A nanobody on serine acetyltransferase: reading an interface through its mutants

The target is a bacterial serine acetyltransferase, the enzyme that acetylates serine on the way to cysteine. The chain may be only one domain of the protein, and its sequence is: MTDIEATFDGDPAAADKEEIIFAYPGLFAIFVYRIAHELYLRQIPMIPRMMTEYAHSRTGIDIHPGAQIGPWFFIDHGTGIVIGETTVIGSHVKLYQGVTLGALSPRAGHASLPGKRHPTVCDYVTIYSGASILGGETVIGEHSVVGGNAFLTGSVADNTRVVISAPETVFKNAH

The binder is a nanobody of 113 residues, numbered sequentially along the chain shown, and it starts as: EVQLVESGGGVVQPGGSLRLSCVASRILSSDNAMAWYRQTPGNQRDWLATIARGDSTNYADSVKGRFTVSRDNAKNTVYLQMNSLRPEDTALYYCRDMLRSYWGQGTLVTVSS

Here is the predicted structure of the unmutated complex.
Amino acid sequence: MTDIEATFDGDPAAADKEEIIFAYPGLFAIFVYRIAHELYLRQIPMIPRMMTEYAHSRTGIDIHPGAQIGPWFFIDHGTGIVIGETTVIGSHVKLYQGVTLGALSPRAGHASLPGKRHPTVCDYVTIYSGASILGGETVIGEHSVVGGNAFLTGSVADNTRVVISAPETVFKNAH
Amino acid sequence: EVQLVESGGGVVQPGGSLRLSCVASRILSSDNAMAWYRQTPGNQRDWLATIARGDSTNYADSVKGRFTVSRDNAKNTVYLQMNSLRPEDTALYYCRDMLRSYWGQGTLVTVSS
């Protein structure tokens, strides 16, 4: 509800805004996740993951129903987002396409270990496209900005902007 | 609607310990992520610790090794054990339901000699 309420204001364009919920892949994926998460909390087998996999197939946005995501969650573009089962996200968080909130790889093909394997993203964080944030001990502090294509396996303090230095670009003749 | 009530604050000398409690007004899922924050006058609330599914925990660097979050789902209560307290730990302490962003009223902790 809060994700929808953020876009609603009651003026003559209100009907167009309500229609946007079902036309925008990010809002659709979040809507399905919210329902699936409630079923997941009630320990209903199979159905929550089937629901989020349906949304994943339609939108390219993979939100595990076990993730715990607070209100005012925004997805912009969204394709290629992965949010793992033990992720915790606060409020007013925005993600762009291709962002991974994932686990560190288990050694030699071991099954995932129990417990929290995915990161914590605190309030008012923005994570730009293609960034990977991995690990259950990883915490992104509030009001921080994670720049595009960042690769993080360690925590980030509050009010911090993470940027990647441009890699060296080499220009050669195509011939 | 869930209301959260913190308790256990008080005055303690540096190096001392306190245990804070947070009781929810209704039963929460045992898997809900719950967090502790603190606030000093004129500043925003600072995140301290989160307890999530399977009682997995994360801590802010400033309190790691000194504070421990835990919960007793039978009592619908989350705890913050604070050890080796310092004067800079003086603050109003809040608990929070991360899913719905409900907050308590806070409990005051004062660390002074």

Structures and outcomes alike are computed, not measured: each change in binding is a structure prediction model's judgement of that variant's interface.

The site combines a helical face, with target residues Y33, R34, H37, E38, Y40 and L41, and a set of loops that include Q68 to P71, V88 to S91, K116, T120 to D123 and G136 to V139. It therefore offers aromatic and aliphatic surface beside charged groups. The starting nanobody meets it with all three CDRs. In CDR1, the backbones of D31 and A33 hydrogen-bond to target Q68. In CDR2, R53 reaches target Y40, while S56 and N58 bond to the backbones of target K116 and G136. In CDR3, R96 and R100 form salt bridges with target D123 and E38, M98 packs against V88, L99 against H37, and S101 against P71. Framework residue W47 adds contacts with target C122 and V139.

The first mutant is R53K + L99F + R100Y. R53 hydrogen-bonds to target Y40 and to the backbones of G66 and E85, L99 packs on H37, and R100 pairs with E38. The mutant comes out ahead in the prediction and becomes the running best. K53 keeps the bond to Y40 but not the backbone bonds, F99 still packs on H37, and Y100 replaces the salt bridge with a hydrogen bond to E38. Added aromatic surface in CDR3 may help, but the three replacements cannot be separated here.

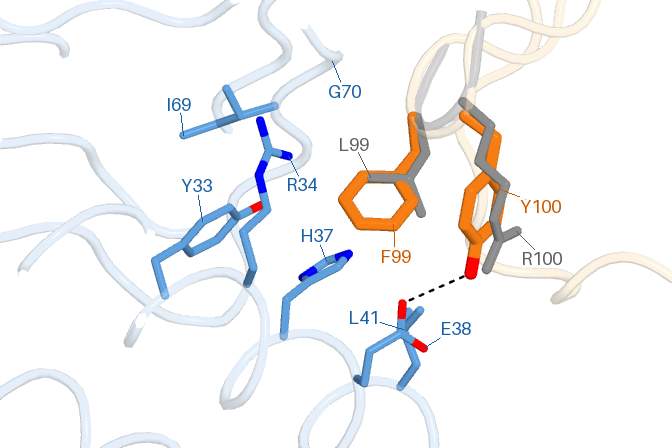
Close-up of L99F and R100Y near target residues Y33, H37, E38 and I69, with the old side chains in gray, the new ones in orange and the target's residues in blue. In every panel, a dashed line is a polar contact in that particular model; some don't hold up in repeat predictions, and the text doesn't count them.

M98L changes one hydrophobic CDR3 residue for another. M98 packs on target V88. Predicted binding is far weaker, and the running best stands. The model finds no reliable placement for L98. Both side chains are nonpolar and of similar size, so the contacts do not explain so large a loss; they show only that being hydrophobic is not enough here.

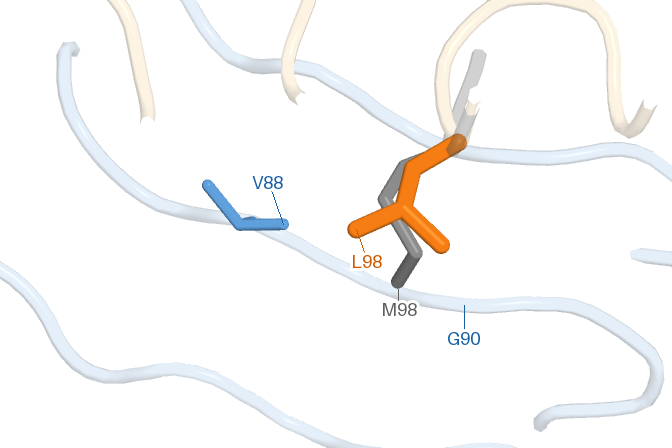
Close-up of M98L, laid onto the earlier design's pose, with target residues V88 and G90.

F99A tests the aromatic ring that packs on target H37. This mutant is expected to be a much weaker binder, so F99 stays. A99 has no dependable pose. The likely reason is size: alanine has too little side chain to cover the surface that the ring covered.

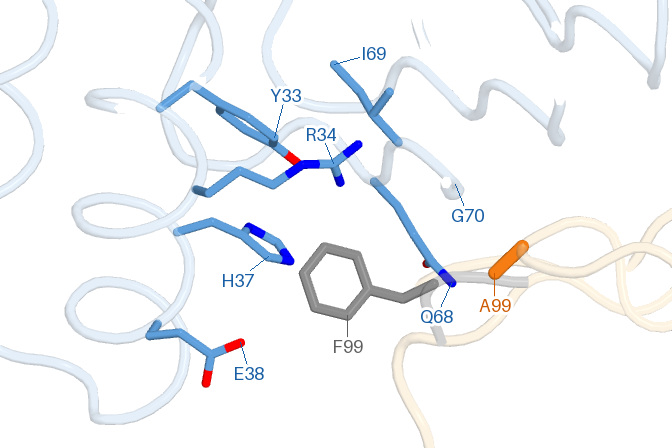
Close-up of F99A beside target residues Y33, H37, E38 and I69.

K53R + S56E works on CDR2. K53 hydrogen-bonds to target Y40; S56 packs on K116 and bonds to its backbone. The pair falls behind in the prediction, and the running best is unchanged. Neither new side chain is placed with confidence. Glutamate is larger than serine and charged, which may not suit a spot filled by a small side chain, though the return to arginine at 53 could share the blame.

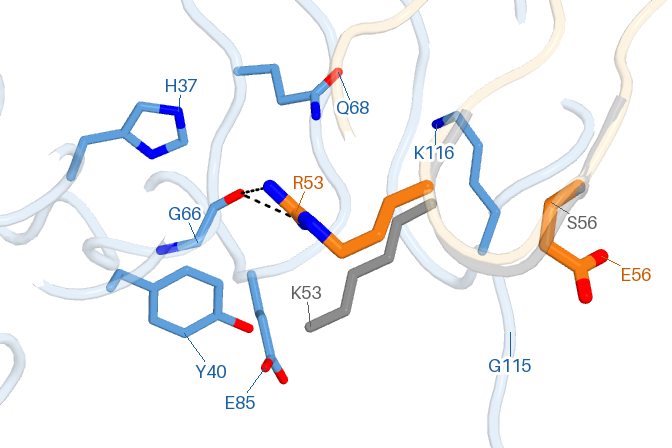
Close-up of K53R and S56E near target residues Y40, G66, E85 and K116.

A33T enlarges a small CDR1 residue whose backbone bonds to target Q68 and whose side chain packs on V88. The replacement is predicted to impair binding severely, and A33 is kept. T33 cannot be placed reliably. Threonine is bulkier and more polar than alanine, and either property may be unwelcome where the binder lies close to V88.

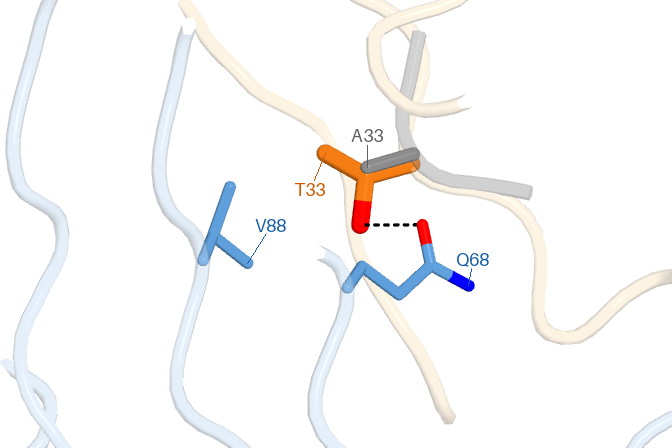
Close-up of A33T with target residues Q68 and V88.

S101A removes a hydroxyl from the end of CDR3, where S101 packs on target P71. The mutant is a poorer predicted binder, by a clear but not extreme margin, and S101 remains. A101 still packs on P71. What disappears is a neighbor's contact, the hydrogen bond from Y100 to target E38, and that loss may account for the result.

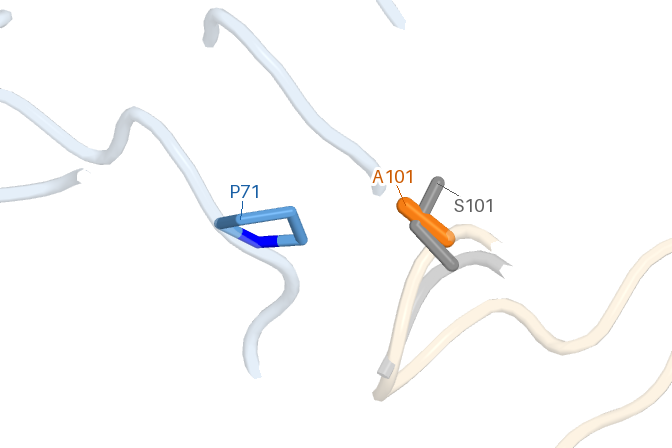
Close-up of S101A against target residue P71.

S56E + R96S + Y100V alters three polar contacts at once. S56 bonds to the backbone of target K116, R96 forms a salt bridge with D123, and Y100 hydrogen-bonds to E38. Predicted binding is far weaker, and nothing is carried forward. None of the three new residues has a trustworthy position. Serine is too short and uncharged to replace arginine's salt bridge, and valine cannot hydrogen-bond through its side chain, so lost polar contacts probably contribute; how much each replacement costs is unknown.

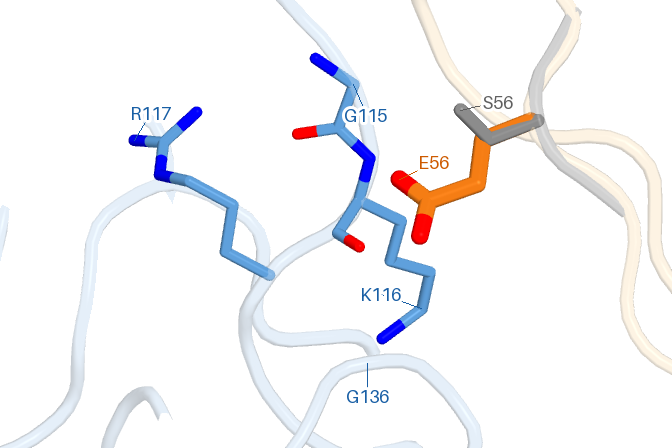
Close-up of S56E, laid onto the earlier design's pose, with target residues G115, K116, R117 and G136.

S56R + M98Q + F99Y again touches both CDR2 and CDR3. The old residues contact target K116, V88 and H37 respectively. The mutant falls far behind in the prediction, and the running best holds. No new side chain is confidently placed. Glutamine brings a polar group to the nonpolar contact with V88, a plausible cost, but the trial cannot say which replacement matters most.

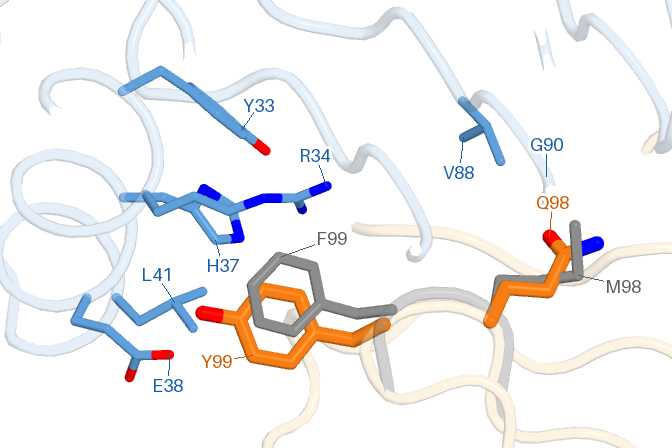
Close-up of M98Q and F99Y, laid onto the earlier design's pose, with target residues Y33, H37, E38 and V88.

N32D + F99Y pairs a CDR1 change with a CDR3 one. N32 makes only slight contact with target L41 and Q68, while F99 packs on H37. Here the prediction moves far ahead, and the mutant becomes the running best. D32 touches its surroundings as lightly as N32 did, whereas Y99 packs on target Y33, R34, H37, Q68 and I69. K53 also gains contact with T86, and framework Q44 loses a hydrogen bond to H143. The broader contact of the tyrosine ring is the likelier source of the gain, although the two replacements arrive together.

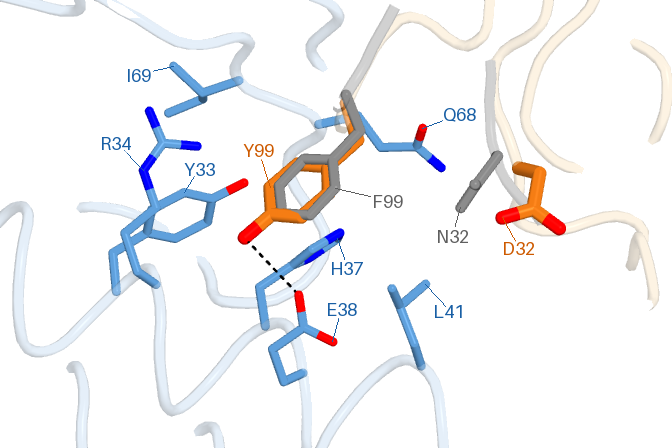
Close-up of N32D and F99Y among target residues Y33, R34, H37, L41, Q68 and I69.

M98W + Y99L + Y100R rebuilds the middle of CDR3, where M98 packs on target V88, Y99 spans five residues and Y100 bonds to E38. It is expected to be a far weaker binder, and the running best keeps its loop. W98 actually gains contacts, with V88, I89, G90 and T120, and R100 forms a salt bridge with E38. L99, however, touches only H37. The shrunken contact at 99 may outweigh the gains, so more contacts at one position do not guarantee a better interface.

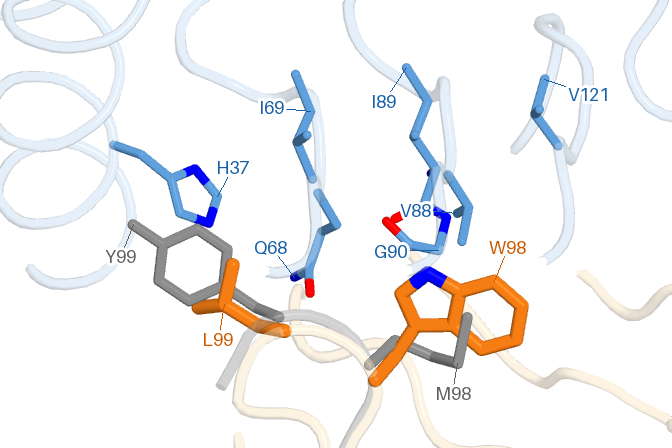
Close-up of M98W and Y99L with target residues H37, V88, I89 and G90.

Y99V + Y100H replaces both tyrosines, the first packed across the helix and the Q68 loop, the second bonded to target E38. The pair is predicted to impair binding severely, and both tyrosines stay. Neither new residue settles into a confident pose. Valine is small and has no ring, which probably costs contact at 99; the share due to histidine is unclear.

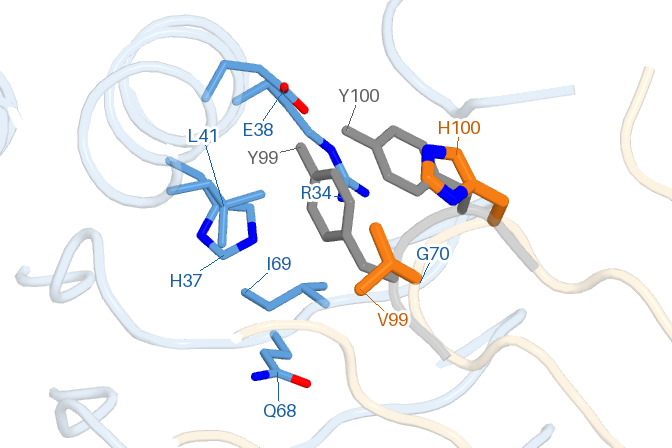
Close-up of Y99V and Y100H near target residues R34, H37, E38 and I69.

D32L returns to CDR1, where D32 only grazes target L41 and Q68. The mutant is a better predicted binder and becomes the running best. L32 now packs on L41, as does nearby S29, while K53 gives up its contact with T86. A nonpolar side chain facing a leucine is a sensible match, and since this replacement stands alone, the predicted gain belongs to it.

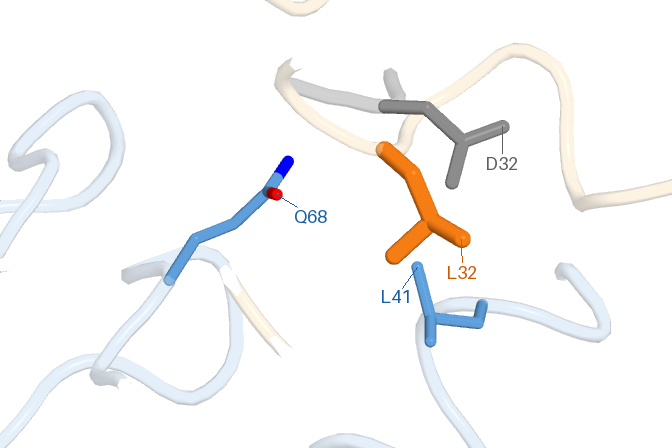
Close-up of D32L with target residues L41 and Q68.

N58Y puts a ring in CDR2, where N58 packs on target K116 and V139 and bonds to the backbone of G136. Predicted binding drops steeply, and N58 is retained. Y58 keeps both packing contacts and adds packing and a hydrogen bond to T120, but the bond to G136 is gone and W47 no longer touches C122. Tyrosine's bulk may disturb this closely packed region.

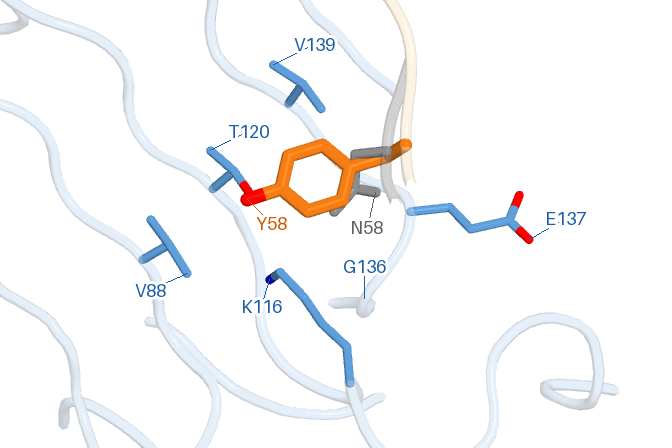
Close-up of N58Y among target residues K116, T120, G136 and V139.

Y99E puts an acid where Y99 packs on five target residues and, in the running best, also hydrogen-bonds to E38. The mutant is a much poorer predicted binder, and Y99 stays. E99 contacts H37 but sits near E38, which carries the same charge; contacts from S29 and L32 to L41 vanish too. Repulsion and the lost ring both offer likely reasons.

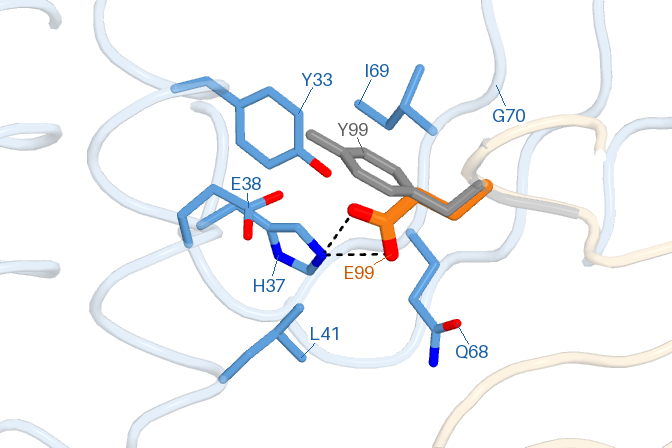
Close-up of Y99E beside target residues Y33, H37, E38 and I69.

R96Q + Y99H + S101W changes three CDR3 contacts: the salt bridge to target D123, the broad packing of Y99, and the packing of S101 on P71. The result lies far behind in the prediction, leaving the running best as it was. None of the new side chains is placed reliably. Glutamine has no charge to pair with D123, a probable loss, but the three effects cannot be divided.

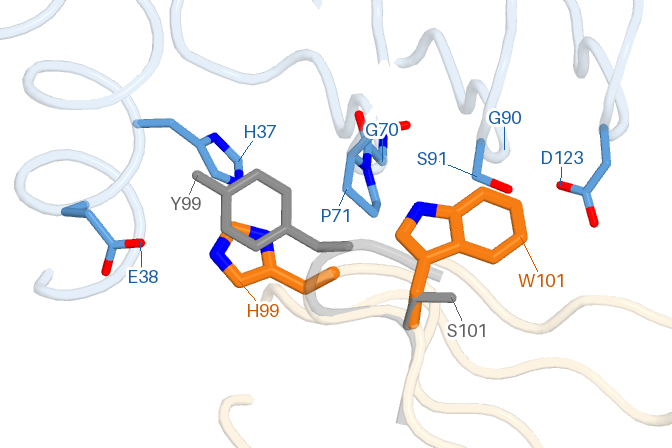
Close-up of Y99H and S101W, laid onto the earlier design's pose, with target residues H37, E38, P71 and D123.

L32K + N58H + Y100S spreads across all three CDRs. L32 packs on target L41, N58 bonds to the backbone of G136, and Y100 both packs on and bonds to E38. Predicted binding is far weaker, and the running best survives. The model commits to no pose for the new residues. Lysine's charge is a poor match for L41, and serine is much smaller than tyrosine, but their separate costs remain unknown.

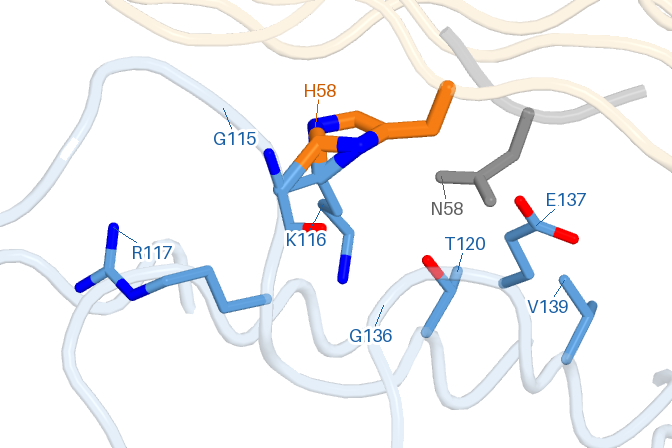
Close-up of N58H with target residues K116, T120, G136 and V139.

The overall best is therefore the mutant that D32L produced. It differs from the start by N32L + R53K + L99Y + R100Y, and is predicted to bind far more strongly: EVQLVESGGGVVQPGGSLRLSCVASRILSSDLAMAWYRQTPGNQRDWLATIAKGDSTNYADSVKGRFTVSRDNAKNTVYLQMNSLRPEDTALYYCRDMYYSYWGQGTLVTVSS

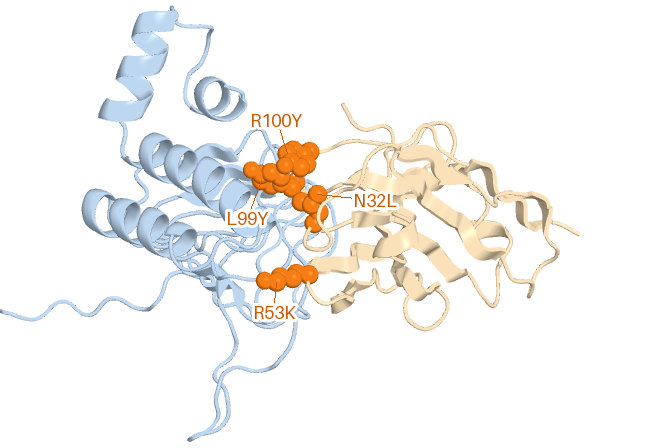
The whole final complex, with the target in pale blue, the binder in pale orange and the side chains that differ from the start as orange spheres.

What this target wants, as far as the predictions favor anything, is a broad aromatic contact from CDR3 framed by small, well-fitted neighbors. Position 99 carries much of the interface and favors tyrosine, which spans Y33, R34, H37, Q68 and I69; alanine and glutamate fail there alone, and valine, leucine and histidine fail in company. Position 98 favors methionine: leucine fails alone, glutamine and tryptophan in combinations. Position 32 favors a nonpolar side chain toward L41. Small residues are favored at 33 and 101, and asparagine at 58, where tyrosine fails alone. Serine at 56 looks best kept, though its larger charged replacements were never tried alone. Tyrosine at 100 and arginine at 96 suit the acids E38 and D123, again with evidence only from combinations, and the preference for lysine at 53 is just as tentative. The things to avoid are acid near E38, added bulk at 33 or 58, and the assumption that a new contact must mean stronger predicted binding.